# Mutating an antibody Fv against a DUF5961 family protein

The starting design is an antibody Fv modelled against a DUF5961 family protein. Its heavy chain mainly meets the target's loops and their acidic neighbours, while its light chain reaches across to a helix. All structures and binding effects here come from predicting complexes and assessing their interfaces, not from measurement.

Target sequence: MSNQEQTYLVRRSGERAGRLVQAQSIEEAAVAWLEVADAEDGELSVIVRPCDGHDEHCLVIDLGTGETRQC

Starting design: VH: EVQLEESGGGLVTPGGSLRLSCAASGYTISKSYMSWVRQTPEKRLEWVAFIRWDGSSTSYPDTVKGRFTISRDDAKNTLYLQMSSLQSEDTAMYYCTRIGKITKQYWGRGTTLTVSS VL: QAVVTQESALTTSPGETVTLTCRSSTGAITKLTFPNWVQEKPDHLFTGLIGAIFKRMAGVPVRFSGSLIGGKAALTITGAQTEDEAIYFCALTYSGIWVFGGGTKLTVL

The two are predicted to dock like this:
Amino acid sequence: MSNQEQTYLVRRSGERAGRLVQAQSIEEAAVAWLEVADAEDGELSVIVRPCDGHDEHCLVIDLGTGETRQC
Amino acid sequence: EVQLEESGGGLVTPGGSLRLSCAASGYTISKSYMSWVRQTPEKRLEWVAFIRWDGSSTSYPDTVKGRFTISRDDAKNTLYLQMSSLQSEDTAMYYCTRIGKITKQYWGRGTTLTVSS
Amino acid sequence: QAVVTQESALTTSPGETVTLTCRSSTGAITKLTFPNWVQEKPDHLFTGLIGAIFKRMAGVPVRFSGSLIGGKAALTITGAQTEDEAIYFCALTYSGIWVFGGGTKLTVL
């Protein structure tokens, strides 16, 4: 059974350039973005927006635990 | 080249205390998530301690909470595990590790703790 | 507390494709649990294979890949080699708590 995936634009806070990721939720998109990031430790703040939508979501990713929280 | 080297293991009697050390080279443990993981004689892996990258929090499973304390000395690039009230089920090979990282995961070679009367 | 379950043993042959699985008692596994795969070879040699979000660790052969299949985390070895005979553990995190599976002993005959 396939889950519905959507395309999200994810960018690091403070940067204009982002990347497209496929994910099933905003939280998954933020974590999936790490796939292309060369992040080591600490926390990262990212902006996630559905490609077809208007609403930007600011999330902080804890790189050691994978937990996300709103900025 | 990253190396994690554990030391301080040995034989202790039940109720005893022991401090494990993990010296890191080629890798700076400040601002890192670090863990202690043990492998029991039955070959099970058990996470036993976690310290957050900024040092703001530590986590332990219920089996060791209150008895084990993880800490680090960033100036010495060294991770510690202080263990007290040791019991026979704490007998294991203890590893200093960094897990949960995307492209980098490091394991030491381990140090043996035996808790026996 | 979550219980993470793996096959206790699997047997394959050189050149075959084999898939090891990892299941959580709390439900379907997602990327949010940061599934990790670790290989143990004789004399307690632990090597990370697949990191969070199914990234292959540096130096790990391309025949190893990670994925989600049917709510389980999966480690696939495409074209198994005799040196792949080892014990494979998966690990999941829940709010900073790491839980390991019981390990799968892979035999390559």

The prefixes H: and L: mark the binder's heavy and light chains, and unprefixed residues belong to the target. Numbering is sequential along each chain.

On the heavy side, H:Arg52 forms salt bridges with Glu43 and Asp62, H:Arg98 pairs with Asp41, and H:Tyr33 lies against Gly42 and the stretch from Asp62 to Gly64. On the light side, L:Leu32, L:Phe34 and L:Ile53 cover a helical face where hydrophobic Val31 and Leu34 sit among glutamates.

## H:Ser32→Thr and H:Tyr33→Asn

In CDR-H1, H:Ser32 grazes Asp41, while H:Tyr33 adds hydrogen bonds with Asp62 and the Gly42 backbone to its packing. The variant ranks about level with the start, which remains the reference, the best design so far.

The threonine rests on Asp41, and the asparagine bonds to Asp62 and, through its backbone, Asp41. These contacts may offset the lost ring packing.

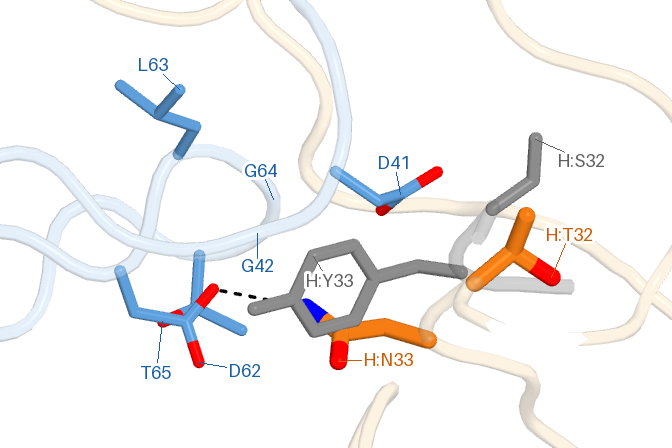
H:Tyr33→Asn and H:Ser32→Thr near Asp41, Gly42 and Asp62, with old side chains gray, new ones orange and target residues blue. Each close-up shows one of several predicted models, with close polar atoms joined by dashes; only those that persist from model to model count as bonds in the text.

## H:Lys101→Tyr

H:Lys101, in CDR-H3, only brushes Ala39, Glu40 and Asp41. Replacing it with tyrosine is predicted to be harmless, and the reference stands. The ring settles on Gly64, apparently exchanging one marginal interaction for another.

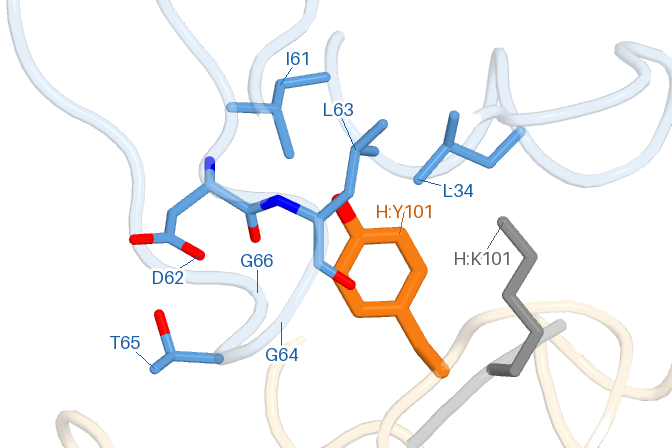
H:Lys101→Tyr with Leu34 and the target segment from Ile61 to Gly66.

## H:Lys101→Leu and L:Phe34→Tyr

The same loosely engaged lysine changes along with L:Phe34, which contacts Val31, Thr65 and Gly66 from CDR-L1. The pair brings a predicted gain and becomes the reference.

H:Leu101 nestles against Leu34, Leu63 and Gly66 and makes a backbone-to-backbone hydrogen bond with Leu63. L:Tyr34 keeps its ring on Val31 and Gly66 and bonds to the Gly66 backbone. Nearby, H:Ile102 shifts from Leu34 to Glu40, which also pairs with H:Arg98. Burying hydrophobic surface while satisfying backbone polar groups is a plausible explanation, though this variant cannot divide the credit between the mutations.

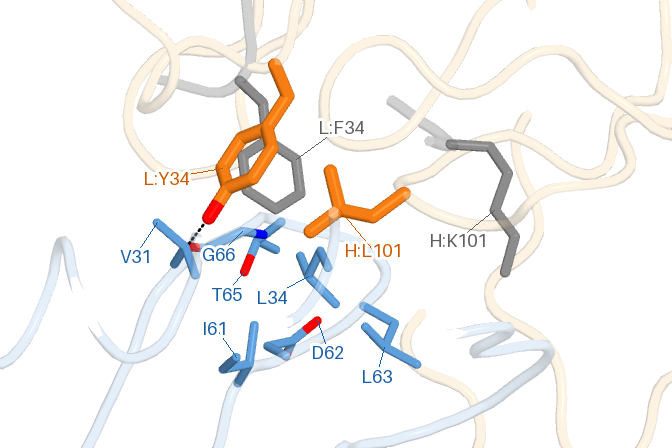
H:Lys101→Leu and L:Phe34→Tyr among Val31, Leu34, Leu63 and Gly66.

## H:Tyr27→Trp and H:Tyr33→Phe

H:Tyr27 of CDR-H1 scarcely reaches Asp41, whereas H:Tyr33 still packs broadly and bonds to Asp62. The ranking is essentially unchanged, so neither mutation is kept.

The tryptophan finds no lasting partner. Phenylalanine, lacking a hydroxyl, loses the Asp62 bond but stays on Leu63 and Gly64, suggesting that the bond is dispensable.

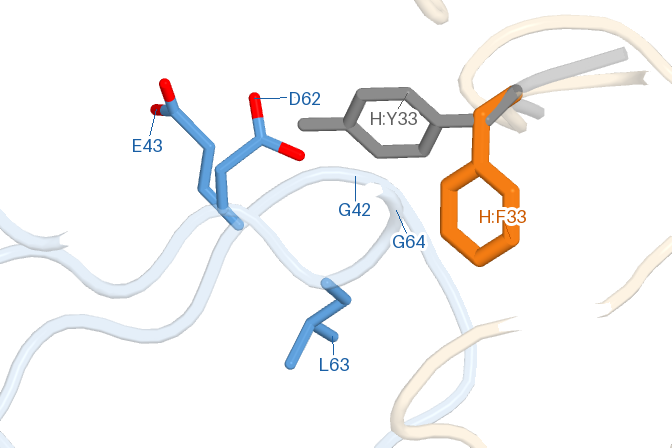
H:Tyr33→Phe beside Gly42, Asp62, Leu63 and Gly64.

## H:Leu101→His

This mutation replaces the leucine lodged against Leu34, Leu63 and Gly66. The variant underperforms in silico, and leucine stays.

Histidine bonds to Asp41 instead, giving up that packing and the Leu63 backbone bond. L:Tyr34 also switches its hydrogen bond from Gly66 to Leu63. Since lysine and tyrosine likewise fail to settle on the target's leucines, this patch seems to prefer an aliphatic side chain.

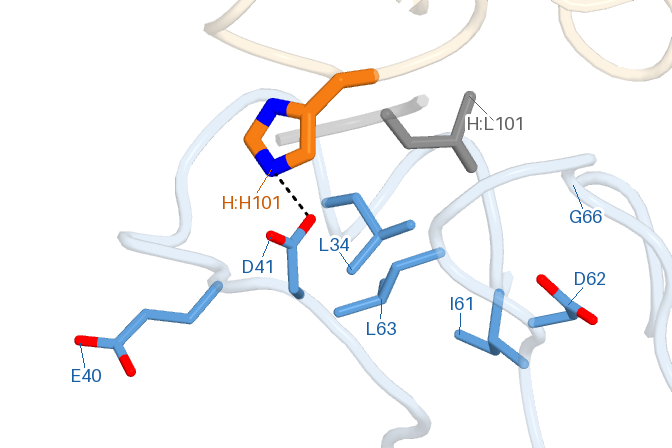
H:Leu101→His with Leu34, Asp41, Leu63 and Gly66.

## H:Arg98→Glu and L:Ala52→Val

H:Arg98 of CDR-H3 forms salt bridges with Glu40 and Asp41, and L:Ala52 of CDR-L2 skims Leu34. The predicted effect is neutral, leaving the reference in place.

Neither new residue holds a steady contact, but H:Ile102 gains packing against Leu34 and Leu63. That may compensate, or the salt bridges may contribute little, as is common for charge pairs exposed to water.

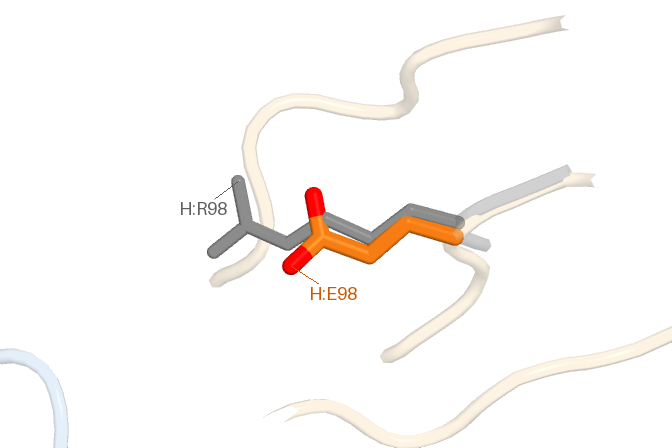
H:Arg98→Glu with the old binder laid onto the new pose and no target residue near enough to draw.

## H:Tyr27→Arg, L:Leu32→Val and L:Lys55→Tyr

H:Tyr27 lies at the fringe of Asp41, and L:Leu32 rests on Val31. In CDR-L2, L:Lys55 lies along Glu35, bonds to the Ala37 backbone and pairs with Asp38. The result is a large predicted loss, and the variant is dropped.

The complex cannot be modelled with confidence, so there are no new contacts to interpret. Removing the lysine's charge or shortening the leucine could matter, but no single mutation can be blamed.

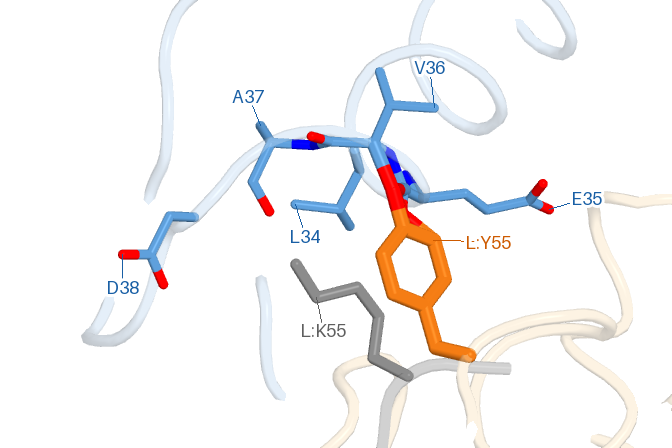
L:Lys55→Tyr with the target stretch from Leu34 to Asp38.

## L:Leu32→Ala

Here the CDR-L1 leucine on Val31 changes alone. The mutation is predicted to be harmful and is not kept.

Alanine makes no steady contact, probably because a methyl group is too short to cover the helix. The contacts of H:Arg98 and H:Ile102 around Glu40 also thin out. Shortening this residue may therefore have contributed to the preceding loss too.

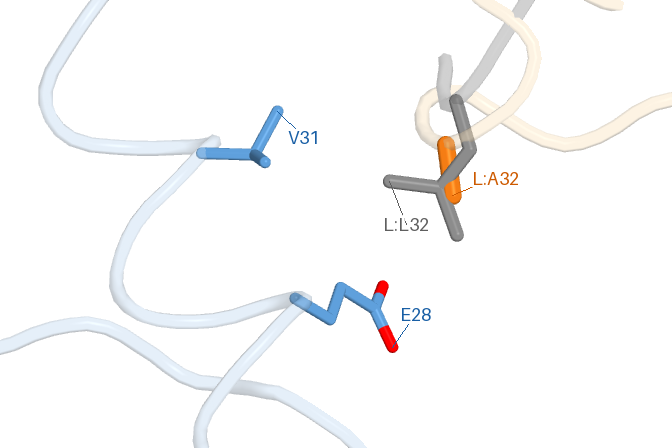
L:Leu32→Ala next to Glu28 and Val31.

## H:Lys31→Arg and L:Gly96→Ser

H:Lys31 of CDR-H1 leans on Asp41 and shares a backbone hydrogen bond with Gly42, while L:Gly96 of CDR-L3 just reaches Thr65. The variant roughly ties with the reference and is set aside.

The arginine only grazes Asp41, and the serine brushes Thr65 and Glu67. Both positions appear peripheral here.

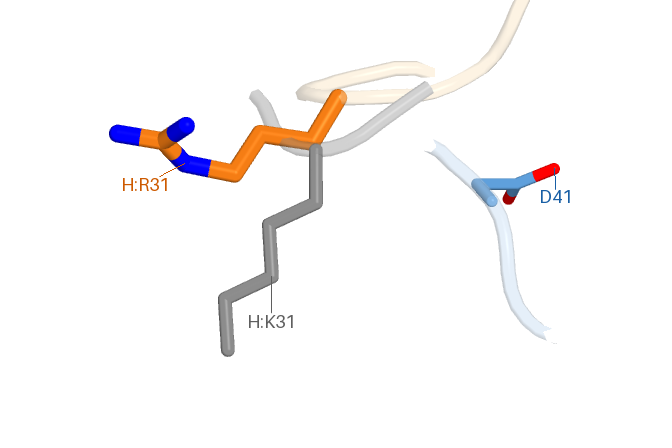
H:Lys31→Arg beside Asp41.

## H:Ser32→Arg, H:Tyr33→Ser and H:Trp53→Lys

H:Ser32 lightly touches Asp41, H:Tyr33 bonds to Asp62, and both the tyrosine and H:Trp53 of CDR-H2 lie against Gly42. Neither gain nor loss is predicted, so the reference holds.

H:Arg32 packs against Asp41, the H:Ser33 backbone bonds to it, and H:Lys53 makes only glancing contact. The aromatic rings seem replaceable, perhaps because closer engagement of Asp41 balances their removal.

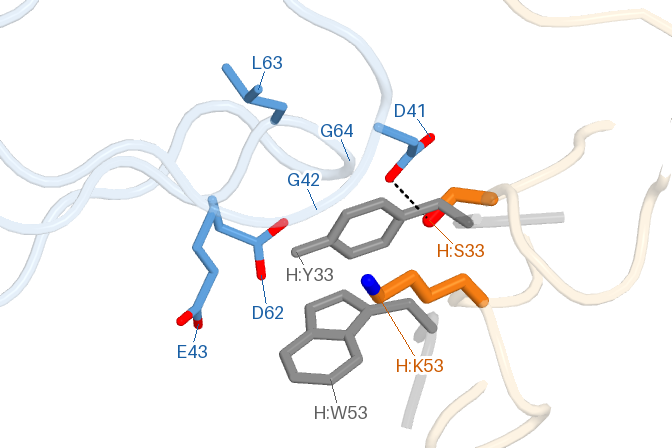
H:Tyr33→Ser and H:Trp53→Lys near Asp41, Gly42, Glu43 and Asp62.

## H:Thr103→Ser

H:Thr103, in CDR-H3, makes faint contact with Asp38 and Glu40. The serine variant ranks better and becomes the reference.

Serine itself hardly touches Glu40. Elsewhere, L:Tyr34 gains packing on Leu34, while the H:Arg98 salt bridge to Glu40 and the L:Lys55 packing on Glu35 disappear. The contacts do not clearly explain the gain, although losing a methyl group might let the loop settle differently.

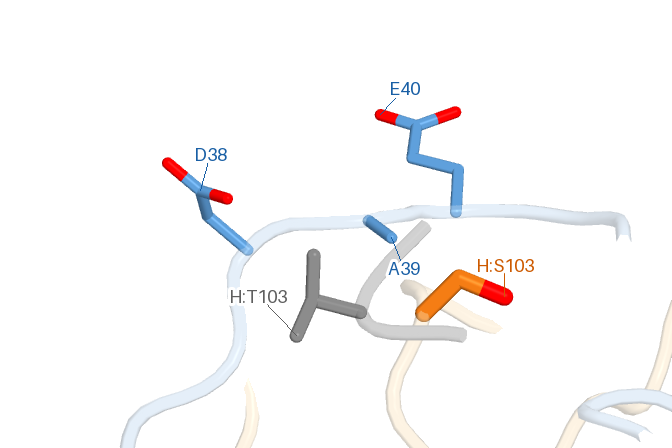
H:Thr103→Ser alongside Asp38, Ala39 and Glu40.

## L:Tyr34→Trp, L:Thr93→Ser and L:Ser95→Lys

L:Tyr34 now covers Val31, Leu34 and Gly66 and bonds to the Gly66 backbone. In CDR-L3, L:Thr93 skims Thr65 and L:Ser95 skims Glu67. This combination ranks worse and is discarded.

Tryptophan extends the packing to Ile61 but loses the Gly66 bond. The serine bonds to the Thr65 backbone, and the lysine lies against Glu67. Added contacts thus need not mean a better design. The missing tyrosine hydroxyl or the bulkier ring may be responsible, but the other mutations cannot be excluded.

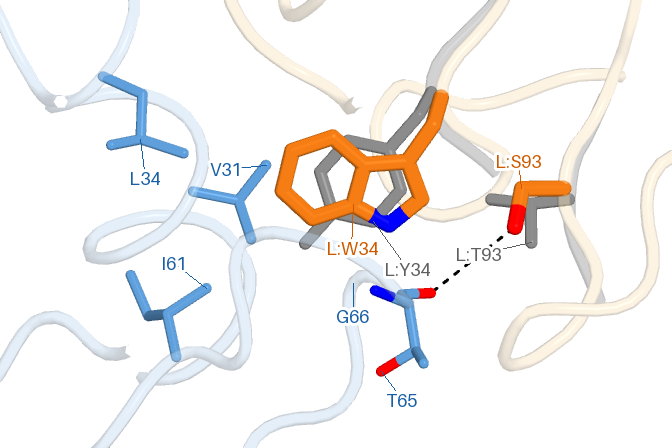
L:Tyr34→Trp and L:Thr93→Ser with Val31, Leu34, Ile61, Thr65 and Gly66.

## H:Tyr33→Ser

In the current reference, H:Tyr33 contacts Asp41 and Gly64 and bonds to Asp62. Serine alone is predicted to be harmless, though it is not adopted.

It barely reaches Asp62 and Gly64, while H:Trp53 picks up Glu43 and H:Ser103 bonds to the Ala39 backbone. Together with the asparagine and phenylalanine variants, this suggests that the position is tolerant despite looking well connected.

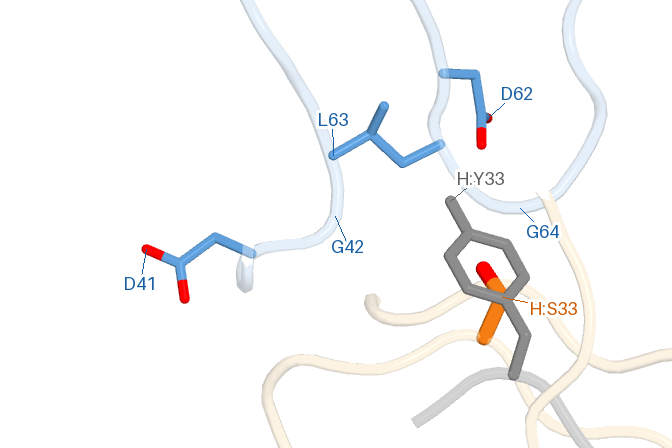
H:Tyr33→Ser near Asp41, Asp62 and Gly64.

## L:Lys31→Arg

L:Lys31, in CDR-L1, rests against Glu28 on the helix. Arginine outperforms it in silico and is carried forward.

L:Arg31 forms a salt bridge with Glu28, packs along Glu28, Val31 and Ala32, and bonds to the Gln22 backbone. The charge is unchanged, so the benefit probably comes from the longer reach and the broad guanidinium group, which donates hydrogen bonds in several directions.

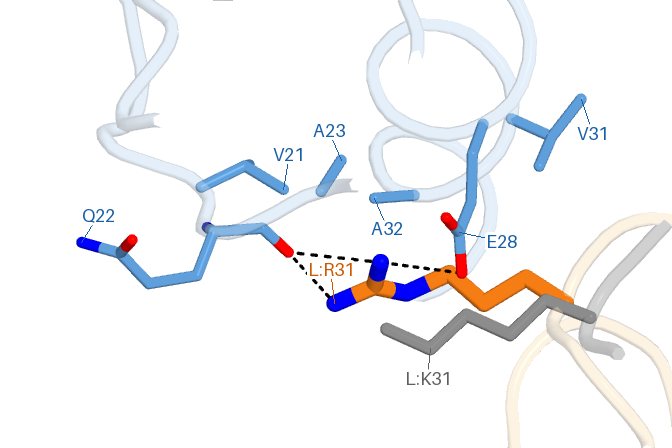
L:Lys31→Arg with Gln22, Glu28, Val31 and Ala32.

## H:Ser57→Lys, H:Gly100→Leu and L:Ile53→Thr

H:Ser57 of CDR-H2 has no steady partner, H:Gly100 of CDR-H3 grazes Leu63 and Gly64, and L:Ile53 of CDR-L2 covers Val31, Leu34 and Glu35. Together the mutations give a predicted gain, and all are kept.

H:Lys57 forms a salt bridge with Glu67, while H:Leu100 touches the target only lightly. L:Thr53 lets go of the helix as neighbouring L:Phe54 meets Glu35, and L:Leu32 loses its packing on Val31. The new charge pair is a plausible contributor, but its effect is not isolated.

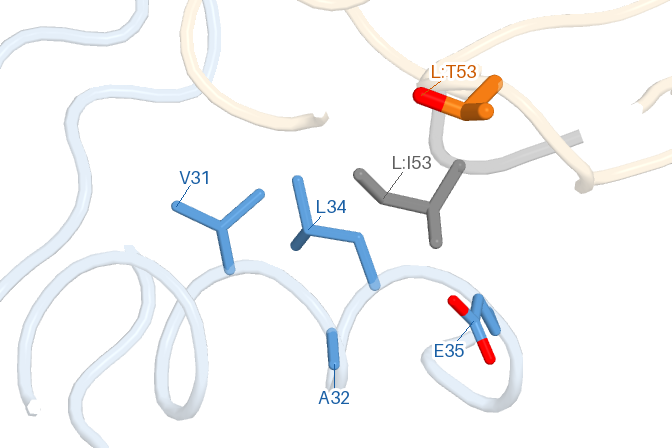
L:Ile53→Thr beside Val31, Ala32, Leu34 and Glu35.

## The resulting design

This last variant is the best overall and ranks far better than the start in silico. It carries H:Ser57→Lys, H:Gly100→Leu, H:Lys101→Leu, H:Thr103→Ser, L:Lys31→Arg, L:Phe34→Tyr and L:Ile53→Thr, and its interface is predicted with confidence.

Final design: VH: EVQLEESGGGLVTPGGSLRLSCAASGYTISKSYMSWVRQTPEKRLEWVAFIRWDGSKTSYPDTVKGRFTISRDDAKNTLYLQMSSLQSEDTAMYYCTRILLISKQYWGRGTTLTVSS VL: QAVVTQESALTTSPGETVTLTCRSSTGAITRLTYPNWVQEKPDHLFTGLIGATFKRMAGVPVRFSGSLIGGKAALTITGAQTEDEAIYFCALTYSGIWVFGGGTKLTVL

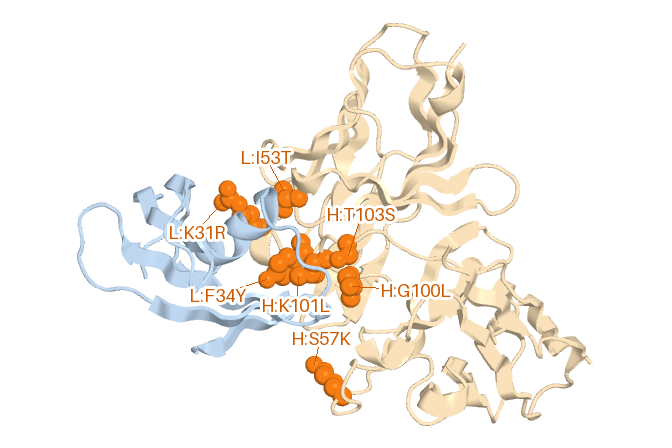
The whole final complex, with the target pale blue, the binder pale orange and side chains that differ from the start as orange spheres.

## What this target wants from a binder

The predictions favor hydrophobic coverage of Val31, Leu34 and Leu63, secured by hydrogen bonds to the target backbone. Aliphatic H:Leu101 and aromatic, hydroxyl-bearing L:Tyr34 supply this, although the tyrosine is never tested alone. L:Leu32 provides useful bulk against the helix.

Around that centre, they favor well-placed positive side chains. L:Arg31, which ends up paired with Glu28 and Glu35, has the clearest support, while H:Lys57 at Glu67 is supported only in combination. Small H:Ser103 is preferred to threonine for unclear reasons. H:Tyr33 is replaceable, and combined mutations suggest that H:Trp53 and H:Arg98 are too.

The predictions argue against putting histidine in place of H:Leu101 or trimming L:Leu32 to alanine. More tentatively, they also discourage enlarging L:Tyr34 to tryptophan or replacing L:Lys55 with tyrosine.